Editing a nanobody against a Leucobacter MarR family regulator

The target was a DNA-binding MarR family transcriptional regulator from Leucobacter: MPARPSETTAADLLTAVVGLISNWTAAVTQGSIAAAINLDIAEGDVRALYVIGQHRAGVQPAALAAELRLSRPTMSKTLSRLATAGLIDRTPSRTDARSALIELSESGQTAYDGLVLYGIRMVERATAGLRPDEIGTVTEVARKLLQPEPSA

The starting nanobody, numbered sequentially along its chain, was: QVQLVESGGGLVQAGGSLRLSCAASGSISSFLALGWYRQAPGKQRELVAVIFRGGATNYADSVEGRSTISSDNAKNTVYLQLSSLKPEDTAVYYCNAVRGVKGSYGQLDEYWGQGTQVTVSS

The two are predicted to dock like this:
């Protein structure tokens, strides 16, 4: 027997969300985004650049590693590649003279802005013909799906 | 500080073609993206086409397959070619250029032209 209409709709949404996650985390997709904005970095480093840009002030490498769920050695290699590409700067930490804070360089800011713009244009295409309240409903659902589950 | 001026609009028969042009008062090679939007009476402005600095393009579903966006950096001009025009394409078409993102809220540092009317008669 087919599921009730509301159950079918929820299953369709789940299928779409799983497909979106799989596609947007794929290396080919991240490489395509980098190419679209003329960004010459490894596809695996695109997410790191985006997360760094989300911070308004400098951030410690350990905090970035935790946020990106990367090992400290992998985070260090990623930061080295981004620095070699001229996209980040290191500044001394005021609270620990032996550590540095990571922030975007001027070129890094331009690259980050490109990533954000690309995403905004993709969302605008996907939401064409929808009213603002309909887009708001989608936003609310996405935010609810991102909320952590209560722990036992 | 950058001015965008659209041209090439007008009245065309259904099934016809138009080429819209957008001349910028400064270099377009410094923008992150250039694009075309349209707004029909009583409707919200919608994206028609975008070209990113790297050359990638994206189109609204309603015009895919019958539109082409391109740019000429030497002339500081972005173009939109529309073919197989339909009455539903009737709208004011606006040129858009984005220099960057303002702040952490995703607000765009962007410029708009005054618009050019396209009217498609049946």
């Amino acid at each position: 027997m087919p599921a009730r209409p509301s159950e079918t709709t929820a299953a369709d949404l789940l299928t779409a969300v799983v497909g979106l996650i799989s596609n947007w985390t794929a290396a080919v997709t991240q490489g395509s985004i980098a190419a679209a904005i003329n960004l010459d970095i490894a596809e695996g480093d695109v997410r790191a650049l985006y997360v760094i840009g989300q911070h308004r002030a400098g951030v410690q490498p350990a905090a970035l590693a935790a946020e990106l769920r990367l090992s400290r050695p992998t985070m260090s290699k990623t930061l080295s590649r981004l620095a070699t590409a001229g996209l980040i700067d290191r500044t001394p930490s005021r609270t620990d003279a032996r550590s540095a804070l990571i922030e975007l360089s001027e070129s890094g800011q331009t690259a980050y802005d490109g990533l954000v713009l690309y995403g905004i244009r993709m969302v605008e295409r996907a939401t064409a013909g929808l009213r603002p309240d309909e887009i708001g409903t989608v936003t609310e659902v996405a935010r609810k799906l991102l909320q952590p589950e209560p722990s036992a | 500080q950058v001015q965008l001026v659209e041209s090439g609009g007008g009245l065309v028969q259904a099934g016809g073609s138009l080429r819209l042009s957008c001349a910028a008062s400064g270099s377009i090679s410094s923008f992150l993206a250039l694009g075309w939007y349209r707004q029909a009476p009583g409707k919200q402005r919608e994206l028609v086409a975008v070209i990113f600095r790297g050359g990638a393009t994206n189109y609204a579903d309603s015009v895919e397959g019958r539109s082409t966006i391109s740019s000429d950096n030497a002339k500081n001009t972005v173009y939109l070619q529309l073919s197989s025009l339909k009455p539903e394409d009737t709208a004011v078409y606006y040129c858009n250029a984005v220099r960057g993102v303002k702040g952490s809220y995703g607000q765009l540092d962007e410029y708009w032209g005054q618009g050019t009317q396209v009217t498609v008669s049946s």

Nothing was measured; all structures and outcomes here came from a prediction model.

The first candidate carried Phe52Leu and Gly55Ala in CDR2 with Val98Thr and Gly100Gln in CDR3, and was predicted to lose heavily on binding to the starting design, which remained the template (the best design so far). Phe52 had rested against the target's Tyr118, Arg121 and Met122, and Val98 against its Leu117. Shrinking one and making the other polar may have weakened this hydrophobic contact, but the model could not place the candidate reliably.

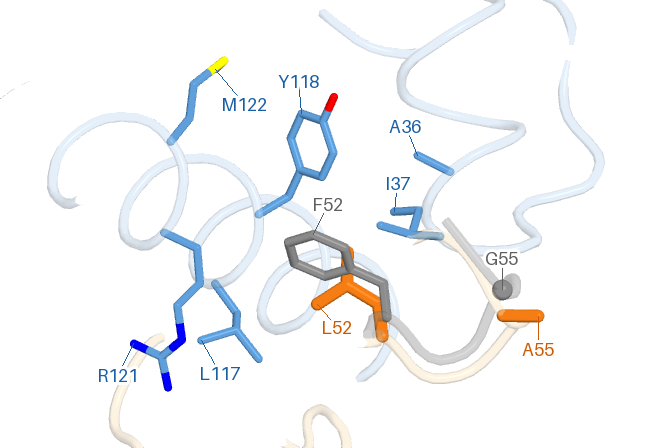
Phe52Leu and Gly55Ala near the target's Ala36, Tyr118, Arg121 and Met122, with old side chains gray, new ones orange and target residues blue. Each close-up shows one of several predicted models, with close polar atoms joined by dashes; the text goes by what most predictions agree on, which may be fewer bonds.

With Asn58Ser in CDR2 and Leu108Phe in CDR3, binding was expected to be better. Ser58 gave up the asparagine's contact with target Met122 and its hydrogen bond to Arg125. Leu108 had touched target Leu117, whereas the larger ring also covered Asp113 and Val116. Elsewhere, binder Val101 let go and Lys102 formed a salt bridge with target Glu106. Wider coverage of the helix plausibly helped, though neither edit was tested alone. This candidate became the template.

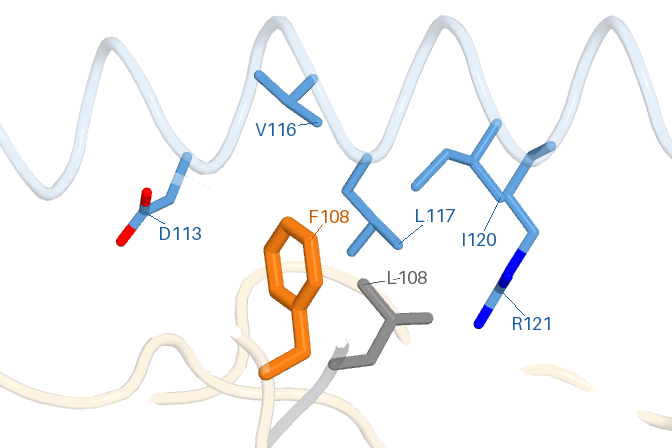
Leu108Phe beside the target's Asp113, Val116 and Leu117.

Upon Ala56Pro, Asn96Ser, Tyr105His and Gly106Ala, the complex was predicted to form less readily. Pro56 added contact with target Ala35, Ala106 reached Val116, and His105 kept the tyrosine's neighbors while moving its hydrogen bond from the backbone of Leu104 to that of Gly53. Ser96, however, lost the asparagine's hydrogen bond to target Arg121, perhaps because it was too short.

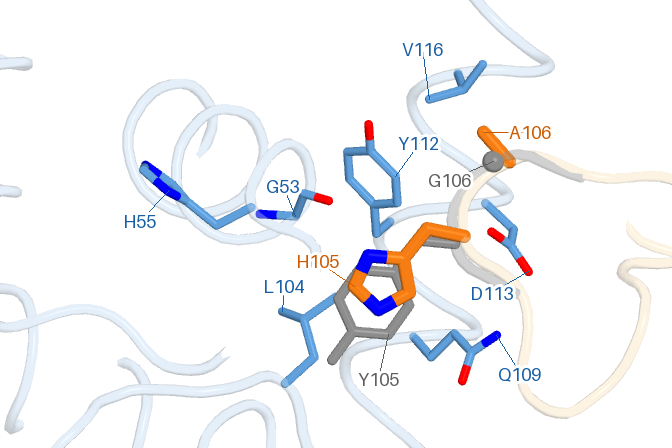
Tyr105His and Gly106Ala among the target's Gly53, Leu104, Tyr112 and Val116.

Once Leu32Ile, Val50Leu, Gly54Lys and Gly103His were in the sequence, modelled affinity was far lower. Ile32, in CDR1, no longer reached target Gly114. Lys54 lay against target Asn38 and lost the backbone hydrogen bond that glycine had made with Ala36. Leu50 and His103 kept their partners, target Arg121 and Gln109, but binder Lys102 lost its salt bridge. The damage appeared to span all three loops.

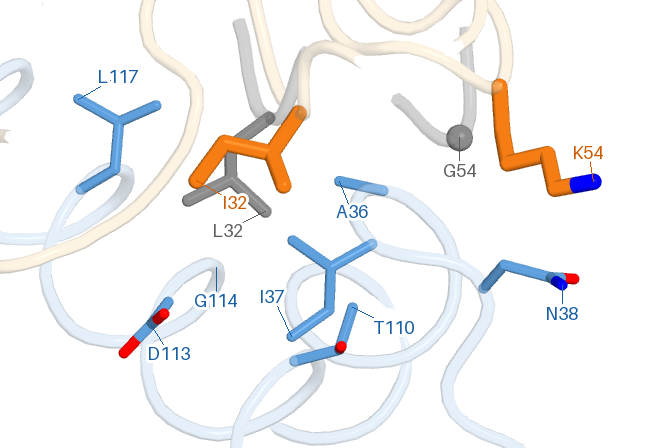
Leu32Ile and Gly54Lys near the target's Ala36, Asn38, Gly114 and Leu117.

Phe52Ile with Ala56Leu rendered the binder less potent in the prediction. Ile52 still touched target Tyr118 and gained Ile37, but lost Arg121, whose long side chain can lie along an aromatic ring. Leu56 added contact with Tyr118, while binder Gly54 lost its backbone bond to target Ala36. The reshaped CDR2 may have sat less snugly.

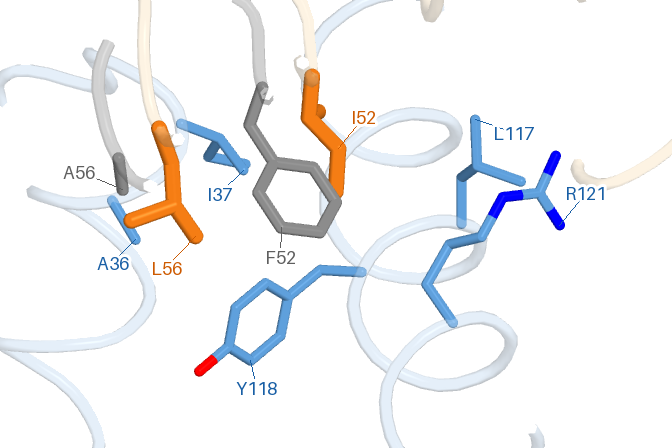
Phe52Ile and Ala56Leu beside the target's Ala36, Ile37, Tyr118 and Arg121.

Edited by Ser58Asp and Gly100Leu, the binder was expected to bind less strongly. Both positions had only grazed the target; now Asp58 formed a salt bridge with its Arg125, and Leu100 leaned on its Thr110 and Asp113. Meanwhile, binder Leu32 lost target Asp113, Ala33 lost Leu117, and Tyr59 lost its backbone bond to Arg125. The new contacts seemed to come at the expense of established ones.

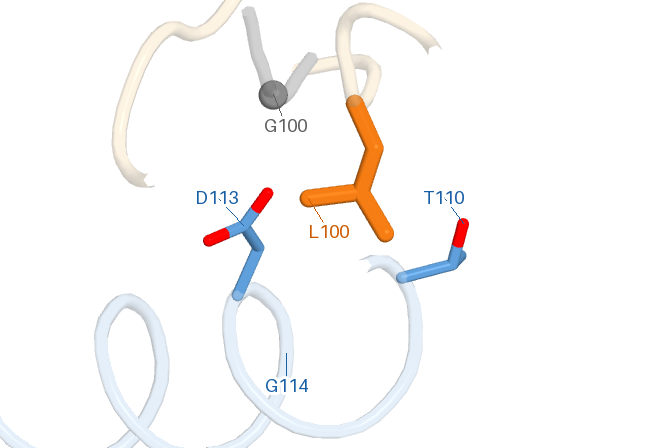
Gly100Leu beside the target's Thr110, Asp113 and Gly114.

Against the template, a candidate with Arg53Pro, Gly54Ser, Tyr105Met and Phe108Trp likely tied on binding. Pro53 settled against target Ile37 and made a backbone hydrogen bond to Asn38, while Ser54 preserved the backbone bond to Ala36 and added one from its hydroxyl. Met105 lost the tyrosine's hydrogen bond and target Gly53 but kept Leu104, Gln109 and Tyr112. Trp108 traded target Asp113 for Ile120. Gains and losses may have cancelled, and the template stayed.

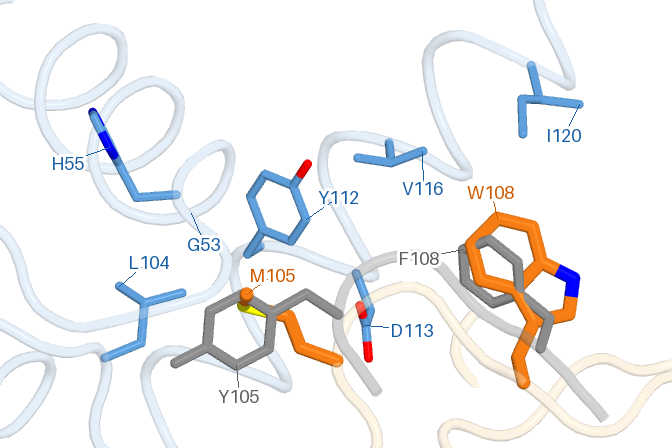
Tyr105Met and Phe108Trp among the target's Leu104, Tyr112, Val116 and Ile120.

With Tyr105Trp and Phe108Trp, predicted binding was poorer. Trp108 made the same contacts as in the previous candidate. Trp105 reached target Arg56 and hydrogen-bonded to the backbone of Gly53 instead of Leu104. The comparison cast suspicion on the bulky ring at binder position 105, although the earlier CDR2 edits could have masked a cost of Trp108.

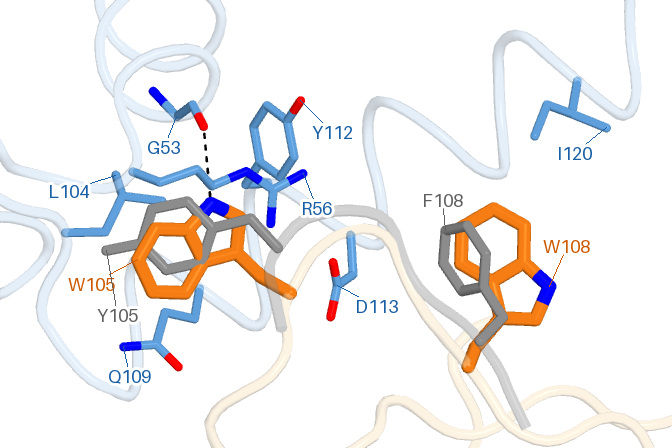
Tyr105Trp and Phe108Trp near the target's Gly53, Arg56, Tyr112 and Ile120.

Upon Leu32Phe and Tyr105Asp, the modelled complex formed far less readily. Phe32 kept the leucine's contacts and added target Thr110. Asp105 made no lasting contact, and neighboring CDR3 residues lost their bonds to target Glu106, Gln109 and Asp113. A short, charged side chain was probably a poor match for the largely nonpolar site by target Leu104 and Tyr112.

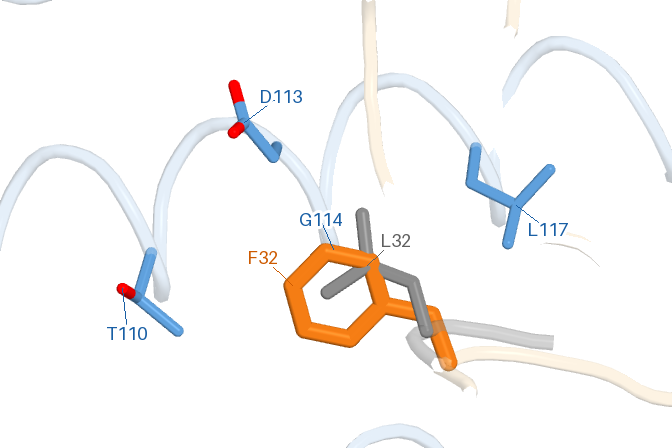
Leu32Phe against the target's Thr110, Asp113, Gly114 and Leu117.

Once Val50Lys and Ser104Met were introduced, affinity was predicted to be lower. Met104 only brushed target Gln109 and Asp113, as serine had. Val50 had rested against target Arg121, but Lys50 found no stable partner, and binder Tyr37 lost its hydrogen bond to that arginine. Repulsion between the positive charges was a plausible cause.

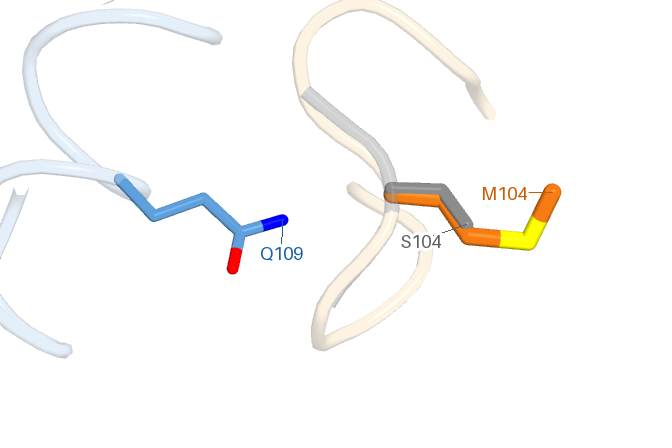
Ser104Met near the target's Gln109.

Ala56Val, Tyr59Trp, Ser104Pro and Phe108Arg together made the binder far less potent in the model. Val56 and Trp59 kept the old contacts, and Pro104 touched target Val116. Arg108 abandoned the ring's patch around target Val116 and Leu117 for a salt bridge with Glu124, which brought it close to the like-charged Arg121. Binder Lys102 also lost its salt bridge. The new ion pair probably could not repay the lost hydrophobic cover.

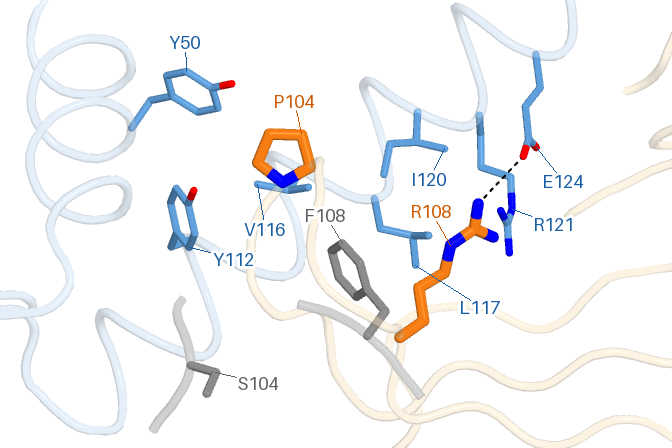
Phe108Arg and Ser104Pro near the target's Val116, Leu117, Arg121 and Glu124.

Edited by Leu32Gly, Gly54Leu, Gly100Pro and Ser104Thr, the binder was expected to bind much less strongly. Lacking a side chain, Gly32 lost target Asp113 and Gly114 and scarcely reached Leu117. Leu54 moved its backbone bond from target Ala36 to Asn38, Pro100 touched Asp113, and Thr104 held nothing steadily. Binder Ala33 and Val50 also lost their partners, suggesting a looser grip on the target helix.

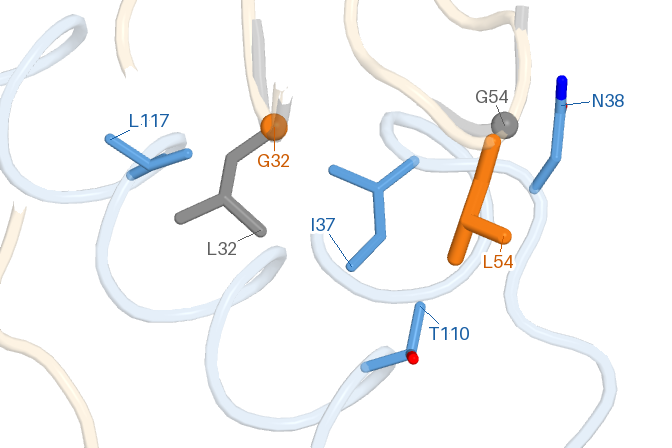
Gly54Leu and Leu32Gly near the target's Ile37, Asn38 and Leu117, with the old binder laid onto the new pose.

Compared with the template, Lys102Asp with Gly106Asn likely lost on binding. Asp102 put a negative charge beside target Glu106, where lysine had made a salt bridge. Asn106 hydrogen-bonded to target Tyr112 but gave up glycine's backbone bond to Asp113, and binder Glu110 lost its salt bridge with target Arg121. Charge repulsion and a disturbed CDR3 could both have contributed.

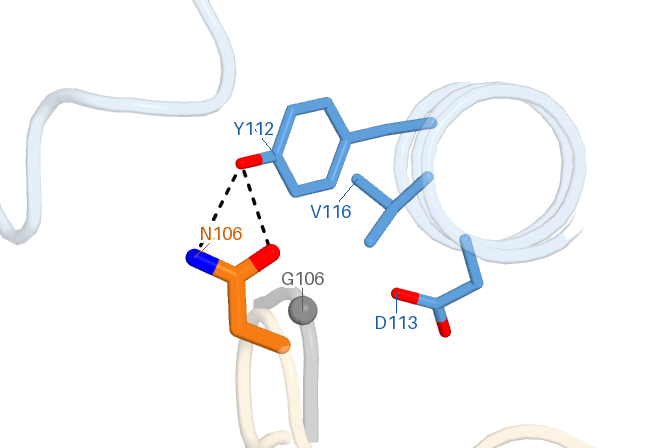
Gly106Asn among the target's Tyr112, Asp113 and Val116.

With Arg53Glu and Lys102His, predicted binding was comparable, and the template was kept. Glu53, like the arginine, merely skimmed target Ala36, Ile37 and Asn38, which may explain why reversing its charge was tolerated. His102 lay against target Glu106 and hydrogen-bonded to it, apparently an adequate substitute for the salt bridge.

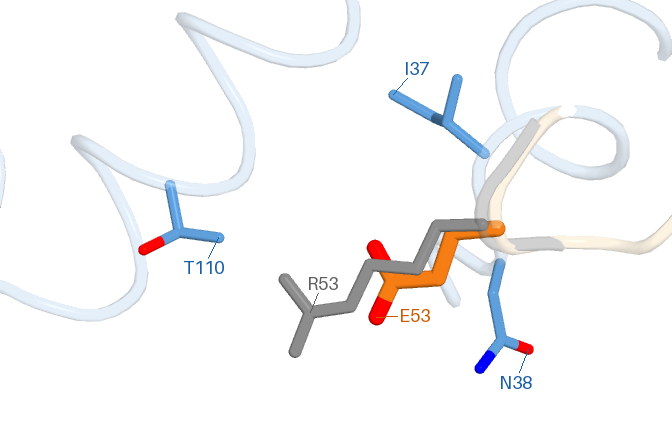
Arg53Glu near the target's Ile37, Asn38 and Thr110.

Upon Ala56Gly, Val98Ala, Lys102Arg and Tyr105Leu, the complex was predicted to form more readily. Gly56 replaced alanine's side-chain contact with a backbone hydrogen bond to target Ala36. Ala98 still touched target Leu117, and Arg102 maintained the salt bridge to Glu106. Leu105 held target Leu104, Gln109 and Tyr112 without the tyrosine's hydrogen bond. Binder Phe52 also gained target Ile37, and Ser58 gained Met122. Smaller side chains may have allowed a closer fit, though no single edit could be credited. This candidate became the template.

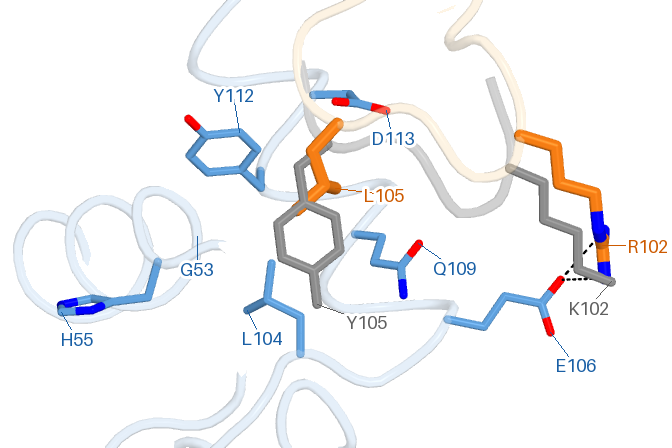
Tyr105Leu and Lys102Arg beside the target's Leu104, Glu106, Gln109 and Tyr112.

Once Leu32Ala, Gly54Pro, Tyr59Gln and Phe108Tyr were in that template, computed affinity was far lower. The binder shifted on the target. Ala32 lost target Gly114, Gln59 made no steady contact, and Tyr108 retained only Ile120 from the phenylalanine's patch. Pro54, which has no backbone NH and restricts loop shape, lost the bond to target Ala36, as did Gly56. The shift made the individual effects hard to separate.

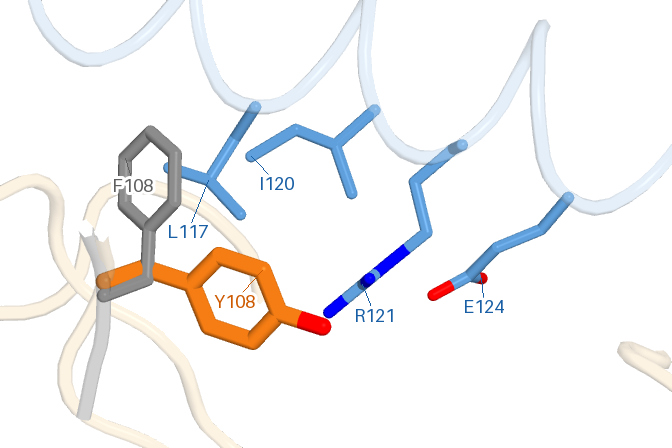
Phe108Tyr near the target's Leu117, Ile120 and Arg121, with the old binder laid onto the new pose.

Phe52Trp with Gly100Ala rendered the binder less potent by prediction. Trp52 gained target Ala36 and Leu117 but lost Met122, and Ala100 pressed on Asp113, which glycine had only grazed. Binder Leu32 lost target Gly114, and Arg102 lost its salt bridge. Added bulk at either position may have nudged the neighboring loops out of place.

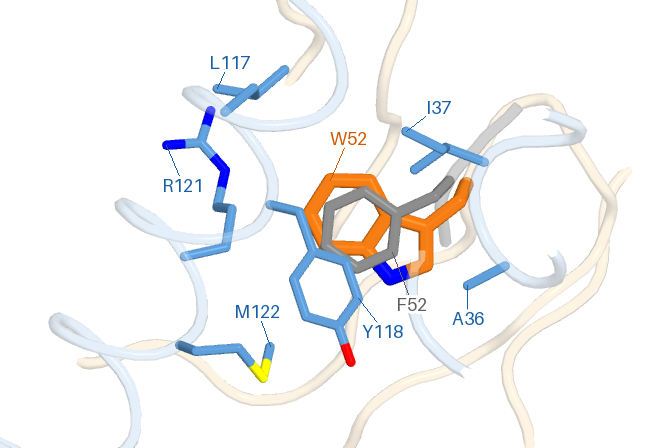
Phe52Trp among the target's Ile37, Leu117, Tyr118, Arg121 and Met122.

Edited by Ala33Ile and Arg102Asn, the binder was expected to bind far less strongly. Ile33 touched target Arg121 instead of Leu117, and binder Phe52 lost that arginine, suggesting crowding. The shorter, neutral Asn102 no longer held target Glu106.

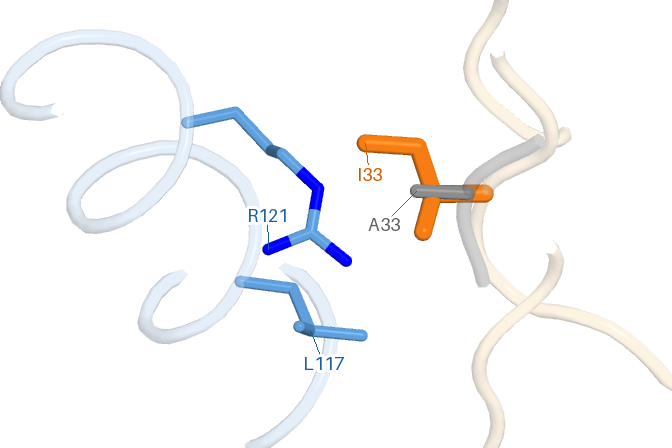
Ala33Ile beside the target's Leu117 and Arg121.

The best design carried Asn58Ser, Ala56Gly, Val98Ala, Lys102Arg, Tyr105Leu and Leu108Phe. It had a confidently modelled interface and was predicted to bind far better than the start: QVQLVESGGGLVQAGGSLRLSCAASGSISSFLALGWYRQAPGKQRELVAVIFRGGGTSYADSVEGRSTISSDNAKNTVYLQLSSLKPEDTAVYYCNAARGVRGSLGQFDEYWGQGTQVTVSS

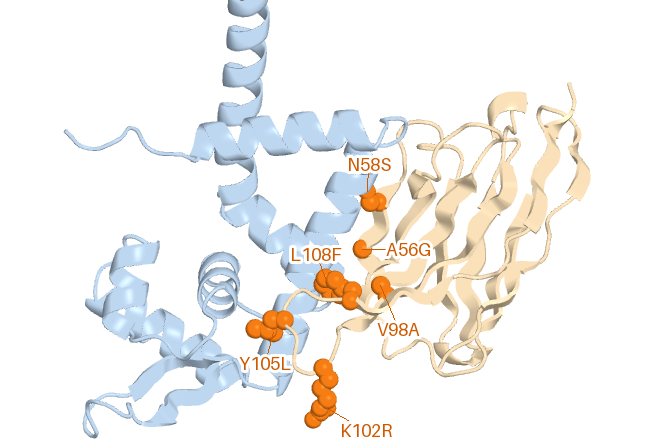
The final complex, with the target pale blue, the binder pale orange and side chains that differ from the start as orange spheres.

The predictions favored hydrophobic cover along the target helix from Asp113 to Met122. Binder Leu32, Ala33, Ala98 and Phe108 surrounded target Leu117, while Val50 and Phe52 lay against Arg121. Every candidate that replaced Leu32 or Phe52 fared worse, although always with other edits present. Around this core, binder Tyr37, Asn96 and Glu110 bonded to target Arg121, and Asp61 paired with Arg125.

At the edges, the predictions favored small residues at binder positions 54 and 56, whose backbones bonded to target Ala36, and glycine at 106, bonded to target Asp113. Position 105 did best with a medium-sized hydrophobic side chain against target Leu104 and Tyr112, and position 102 with a positive charge, or histidine, facing target Glu106. They argued against positive charge near target Arg121, acids at binder positions 102 and 105, added bulk at 33, 56 or 100, and new contacts that displaced existing ones.